Biochemist: The target is the antitoxin Xre/MbcA/ParS-like toxin-binding domain-containing protein from Marinobacter.

Target sequence: MSQAKRWVTGVTDVNEEEVVAELREQVYREVVALWEGDKANADRWLSSPIRALGDRTPISMMETKPELQKIRSLIDKWQRGAVS

Starting nanobody, numbered sequentially: QVQLQESGGGLVQAGGSLRLSCAASERTLSSYAIGWFRQGPGKEREFAAAISGNLGFTYYADSVKGRFTISRDNDKNTVYLQMNSLKPDDTAVYYCAATEWLPRGLRFSPEDFDYWGQGTQVTVSS

This is the structural model for those sequences.
Amino acid sequence: MSQAKRWVTGVTDVNEEEVVAELREQVYREVVALWEGDKANADRWLSSPIRALGDRTPISMMETKPELQKIRSLIDKWQRGAVS
Amino acid sequence: QVQLQESGGGLVQAGGSLRLSCAASERTLSSYAIGWFRQGPGKEREFAAAISGNLGFTYYADSVKGRFTISRDNDKNTVYLQMNSLKPDDTAVYYCAATEWLPRGLRFSPEDFDYWGQGTQVTVSS
């Protein structure tokens, strides 16, 4: 564990890089679940430019927490599209 | 079933470099996360580096950050571990291992990996 000692309630903080990495893997699992476990199709989507993301590929947007949460929001909207 | 074979180990002086390879028997390696673990004399097998499947994100133990680089060549169905600035403490048998999903929390332990190579010895002399 690197020394990630920054913030949280006045004690030694959690490493931001580790938090982002965990979120990245979680979002990847959520994307694969959207494709019903089909990693090949999920990976193809992740590598494709998406209009809702300003024609960026989702995989290019998996570096920071705000980017990852934007992907998660897009997935949520997609799952609700026919109902909402 | 995935069969893994490590290569590239050997004897090197401190400060030197080695590149380990982990080749798979089938073109399924890109679907797996690959980890490198090492076991020094009298020690438990410990995590060194990992690379996610097709995402290609990399993870390193603190003891090797900045010195080791993991990479993947999907055309050759091979994962590499470039080890620079080697120290005597890096002496170990190095194993590559594969699993479908990186563990939650990204705390990499041997029991999280399903398939293992036989290991390659790296010896760093002082």
């Amino acid at each position: 564990m690197s020394q990630a000692k920054r913030w949280v309630t006045g004690v030694t903080d959690v490493n931001e890089e580790e938090v982002v990495a965990e979120l990245r893997e979680q979002v990847y699992r959520e994307v694969v679940a959207l494709w019903e476990g089909d990693k090949a199709n999920a990976d193809r989507w992740l590598s494709s430019p998406i209009r809702a993301l300003g024609d960026r590929t989702p995989i290019s947007m998996m570096e920071t927490k705000p980017e990852l949460q934007k992907i998660r929001s897009l997935i949520d909207k997609w799952q609700r599209g026919a109902v909402s | 079933q995935v069969q893994l074979q490590e290569s590239g180990g050997g004897l090197v002086q401190a400060g030197g470099s080695l590149r380990l390879s982990c080749a798979a028997s089938e073109r399924t390696l890109s679907s797996y996360a690959i980890g490198w673990f090492r076991q020094g004399p009298g020690k438990e097998r410990e995590f060194a580096a990992a690379i996610s499947g097709n995402l290609g994100f990399t993870y390193y133990a603190d003891s090797v950050k900045g010195r080791f680089t993991i990479s993947r060549d999907n055309d050759k169905n091979t994962v590499y571990l470039q080890m620079n600035s080697l120290k005597p403490d890096d002496t170990a048998v190095y194993y590559c291992a594969a699993t479908e999903w990186l563990p939650r929390g990204l705390r990499f332990s041997p029991e999280d990996f399903d398939y293992w190579g036989q290991g390659t010895q790296v010896t760093v002399s002082s």

All structures and binding outcomes here are computed rather than measured.

Is the nanobody predicted to bind better with L55V?

Structural biologist: No, about the same. Leu55 in CDR2 rests against the target's Tyr28, Ile59 and Met62. Valine trades Met62 for Asp43 and Leu46, apparently an even exchange, so leucine stays.

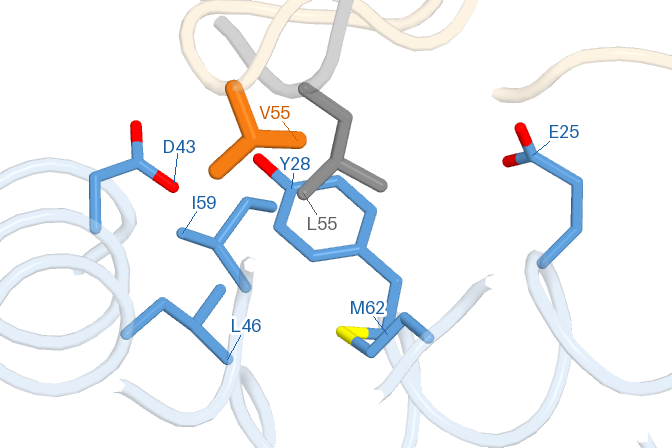
L55V beside target Glu25, Tyr28, Asp43, Leu46, Ile59 and Met62, with the old side chain gray, the new one orange and target residues blue. Only one of the repeated predictions is pictured each time, with dashes for its possible hydrogen bonds; only those that persist from model to model count as bonds in the text.

Biochemist: Does R104E bring stronger predicted binding than the baseline, our best design so far?

Structural biologist: No, it matches the baseline. Arg104 in CDR3 lies near the target's Arg29, a like charge. Glutamate removes that pairing but only grazes the target's Glu22, and binder Leu106 loses contact with target Glu25. Arginine stays.

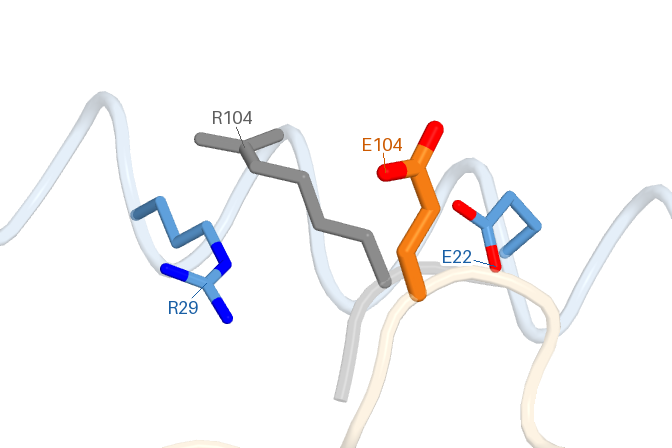
R104E with target Glu22 and Arg29.

Biochemist: Does E100D compromise predicted recognition of the target?

Structural biologist: No, recognition is unaffected. This CDR3 residue hydrogen-bonds to the target's Lys39 through its backbone, which a shorter side chain preserves. We keep glutamate.

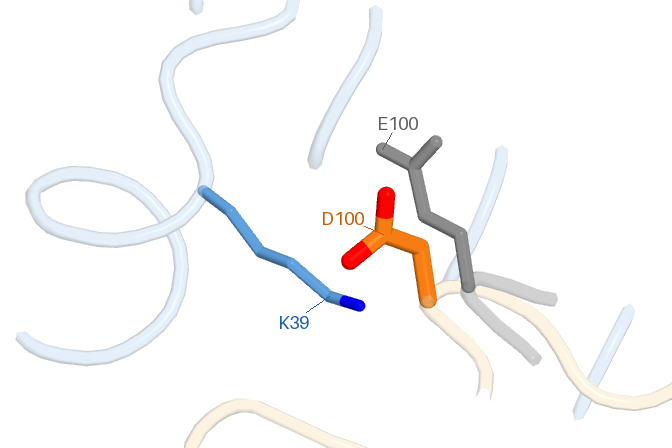
E100D with target Lys39.

Biochemist: How does predicted affinity change with L55W?

Structural biologist: It holds steady. Tryptophan keeps the target's Tyr28 and Ile59, gives up Met62, reaches Leu46 and hydrogen-bonds to Asp43. Binder Ser52 also bonds to target Glu25, yet these additions bring no net benefit, and leucine remains.

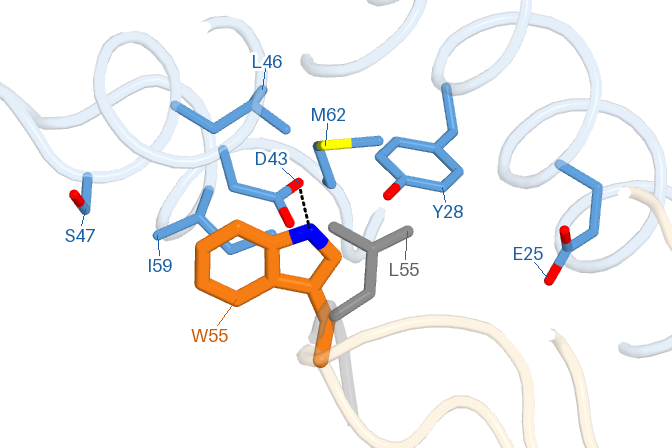
L55W among target Tyr28, Asp43, Leu46, Ile59 and Met62.

Biochemist: Is binding expected to be better with L102H?

Structural biologist: No, worse. Leu102 in CDR3 lies against the target's Glu25, and its backbone bonds to Arg29. With histidine there is no reliable placement of the nanobody. A polar ring may be a poor substitute for an aliphatic chain here.

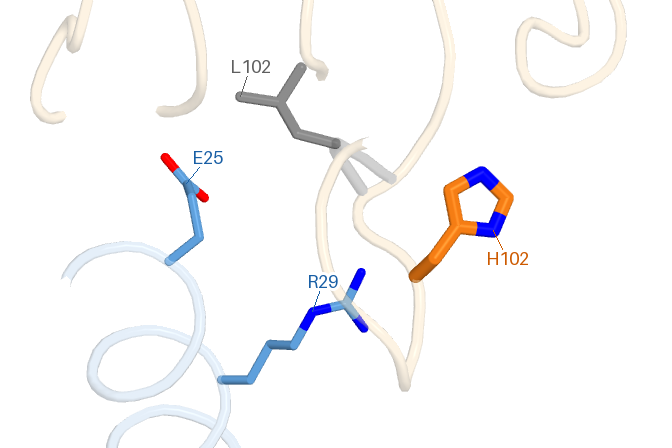
L102H laid onto the earlier design's pose, with target Glu25 and Arg29.

Biochemist: Does L102I strengthen modelled binding over the baseline?

Structural biologist: Yes, it does, and this candidate becomes the baseline. Isoleucine preserves both of leucine's interactions. Binder Tyr59 shifts its packing from target Ala21 to Glu25, binder Arg104 settles against target Arg29, and binder Leu106 leaves Glu25. Branching nearer the backbone may seat the loop better.

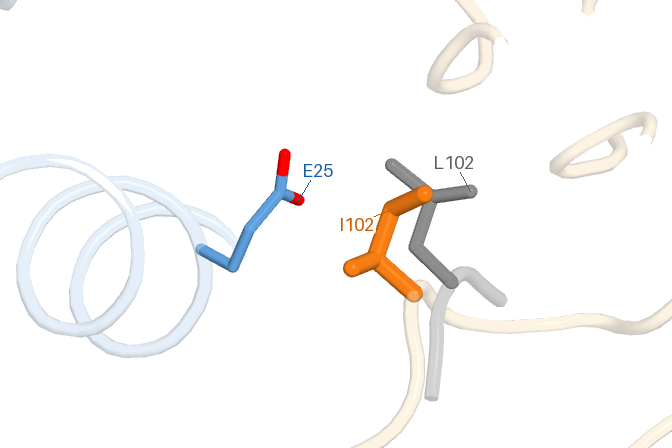
L102I with target Glu25.

Biochemist: Does G105T impair recognition in the model?

Structural biologist: Yes, it does. In the baseline, the backbone of Gly105 in CDR3 hydrogen-bonds to the target's Glu22. Threonine loses that bond and only brushes Glu22. The loop may need glycine's small size or flexibility.

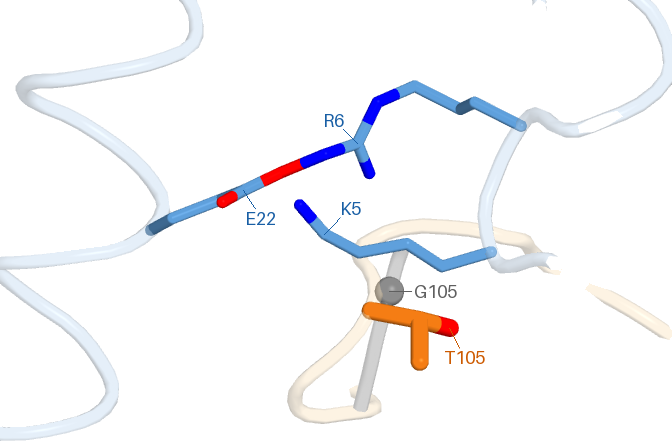
G105T with target Lys5, Arg6 and Glu22.

Biochemist: What happens to predicted affinity with E100D, now alongside Ile102?

Structural biologist: It stays level. The backbone bond to the target's Lys39 again survives, so side-chain length seems to matter little. Glu100 remains.

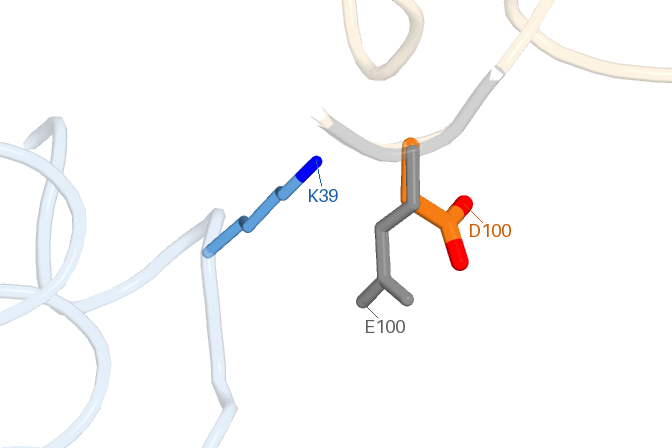
E100D with target Lys39.

Biochemist: Is the nanobody predicted to bind better with L55F?

Structural biologist: Yes, far better, and Phe55 joins Ile102 in the baseline. The ring leaves the target's Tyr28 and Met62 and lies against Asp43, Leu46 and Ile59. Binder Phe57 also reaches target Ile59, while binder Asn54 loses its hydrogen bond and packing with Asp43.

Valine and tryptophan also reach Asp43 and Leu46, so those contacts alone don't explain the gain. Phenylalanine may fit this largely hydrophobic patch more closely, but the other two were paired with Leu102, which blurs the comparison.

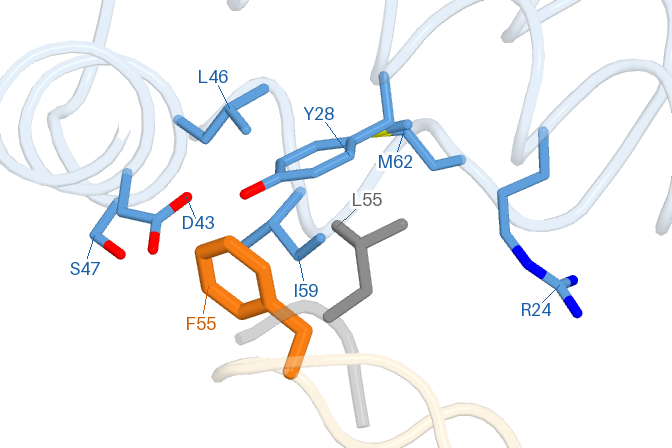
L55F among target Tyr28, Asp43, Leu46, Ile59 and Met62.

Biochemist: Does W101Q give stronger computed binding than the baseline?

Structural biologist: No, binding weakens sharply. Trp101 in CDR3 spreads across the target's Tyr28, Arg29, Val32 and Lys39. Glutamine hardly reaches Lys39, and binder Gly105 loses its bond to target Glu22. The broad indole probably anchors the loop by covering nonpolar surface, including the arginine and lysine stalks.

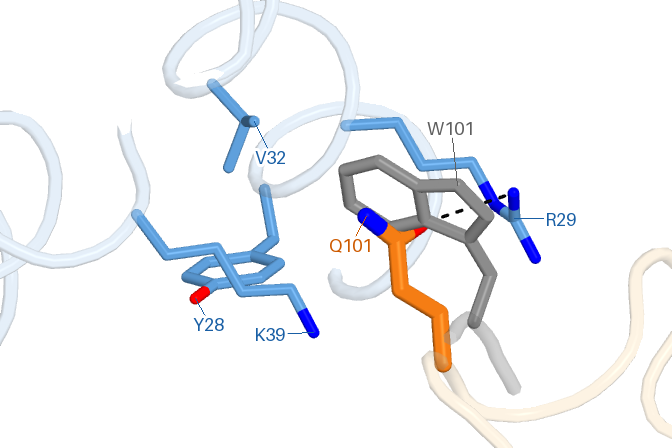
W101Q with target Tyr28, Arg29, Val32 and Lys39.

Biochemist: Does F57M compromise predicted recognition?

Structural biologist: Yes, severely. Phe57 in CDR2 sits against the target's Arg24 and Ile59, whereas the methionine candidate has no dependable binding pose. Being hydrophobic seems insufficient, and a flat, rigid ring may be needed.

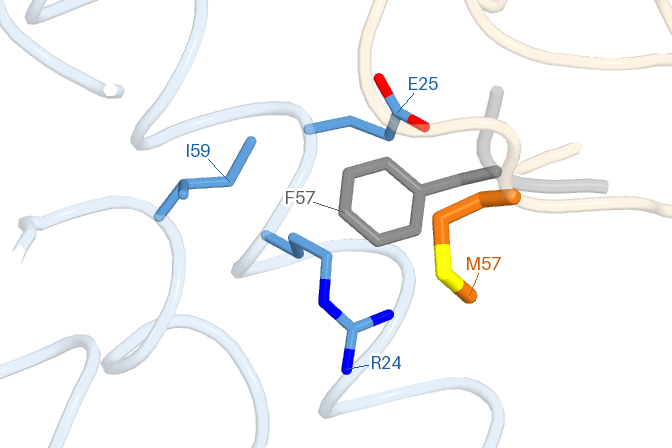
F57M with target Arg24, Glu25 and Ile59.

Biochemist: Describe the change in predicted affinity from G105K.

Structural biologist: It falls steeply. Lysine might look like a partner for the target's Glu22, but glycine makes its bond through the backbone, and with lysine the model cannot place the nanobody confidently. As with threonine, adding a side chain may disturb the loop.

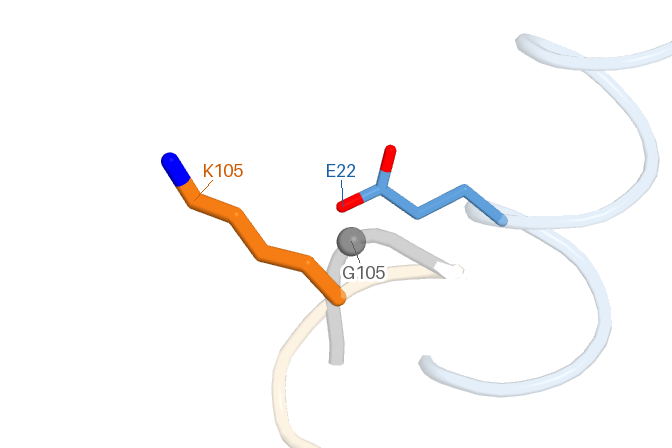
G105K laid onto the earlier design's pose, with target Glu22.

Biochemist: Is binding expected to be better with L106F?

Structural biologist: No, much worse. Leu106 in CDR3 nestles against the target's Ala21 and Glu22, and phenylalanine leaves the pose uncertain. Perhaps the ring is too bulky so close to the helix.

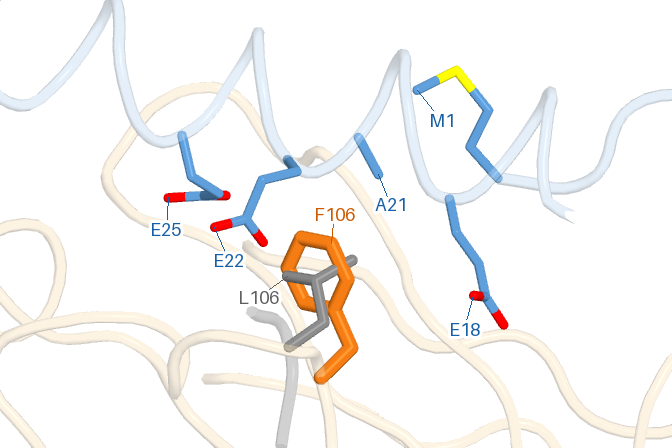
L106F with target Glu18, Ala21, Glu22 and Glu25.

Biochemist: Does F57W strengthen modelled binding over the baseline?

Structural biologist: Yes, binding is stronger, and Trp57 is carried forward. It keeps the target's Arg24 and Ile59 and extends to Glu25, Tyr28 and Met62. The larger aromatic face probably fills space that phenylalanine leaves open.

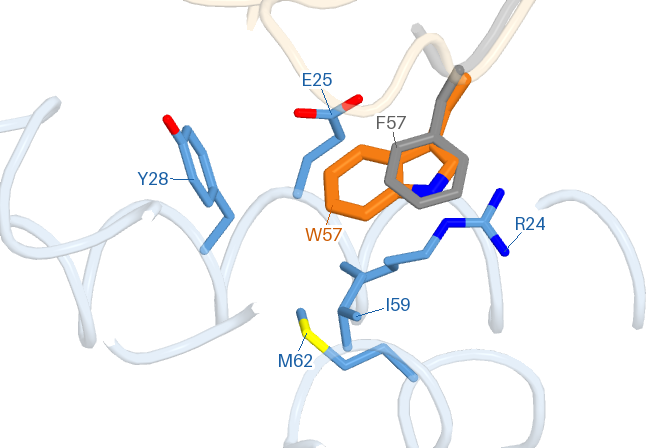
F57W with target Arg24, Glu25, Tyr28, Ile59 and Met62.

Biochemist: Does Y59V impair recognition in the model?

Structural biologist: Yes, badly. The binder's Tyr59, in CDR2, both rests on and hydrogen-bonds to the target's Glu25. With valine, no trustworthy pose emerges. It lacks both the ring and the hydroxyl, so either loss could be responsible.

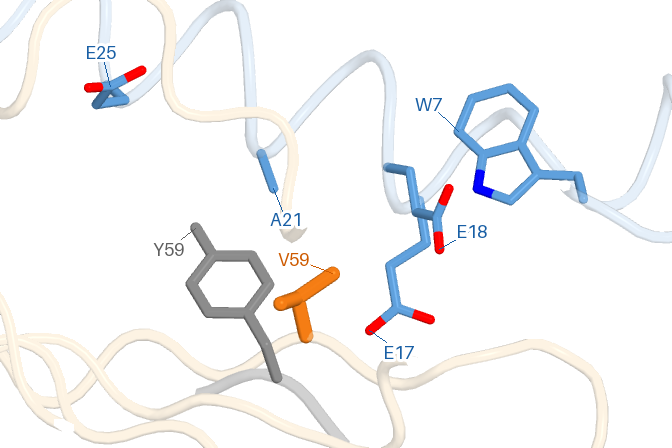
Y59V with target Trp7, Ala21 and Glu25.

Biochemist: What happens to predicted affinity with F108I?

Structural biologist: It falls, so phenylalanine stays. Neither residue at this CDR3 position touches the target consistently, and binder Ser52 even gains a hydrogen bond to target Glu25. The contacts don't explain the loss, though Phe108 might support the loop's shape.

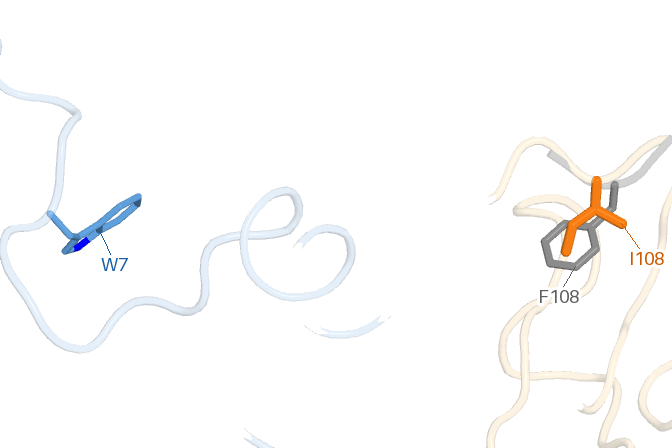
F108I with target Trp7.

Biochemist: Which design is best overall?

Structural biologist: L55F/F57W/L102I, which has a confidently modelled interface and is predicted to bind far better than the starting nanobody.

Final sequence: QVQLQESGGGLVQAGGSLRLSCAASERTLSSYAIGWFRQGPGKEREFAAAISGNFGWTYYADSVKGRFTISRDNDKNTVYLQMNSLKPDDTAVYYCAATEWIPRGLRFSPEDFDYWGQGTQVTVSS

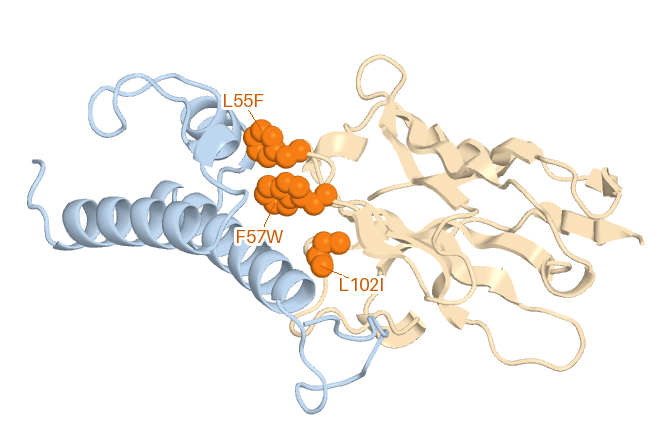
The final complex, with the target pale blue, the binder pale orange and the side chains that differ from the start as orange spheres.

Biochemist: What does this target want from a binder?

Structural biologist: The predictions favor aromatic cover over its helices, with each ring matched to its site. In CDR2, that means Phe55 against the target's Tyr28, Asp43, Leu46 and Ile59, Trp57 spanning target Arg24 to Met62, and Tyr59 bonded to target Glu25. In CDR3, they favor Trp101 over the target's Tyr28, Arg29, Val32 and Lys39, with aliphatic Ile102 and Leu106 along the neighboring helix surface.

Backbone hydrogen bonds link binder Ser31 and Glu100 to target Lys39, Ile102 to target Arg29, and Gly105 to target Glu22. Shortening Glu100 or reversing the charge at 104 makes little predicted difference. The models argue against giving up the rings at binder positions 57, 59, 101 and 108, introducing rings at 102 or 106, and adding a side chain at 105.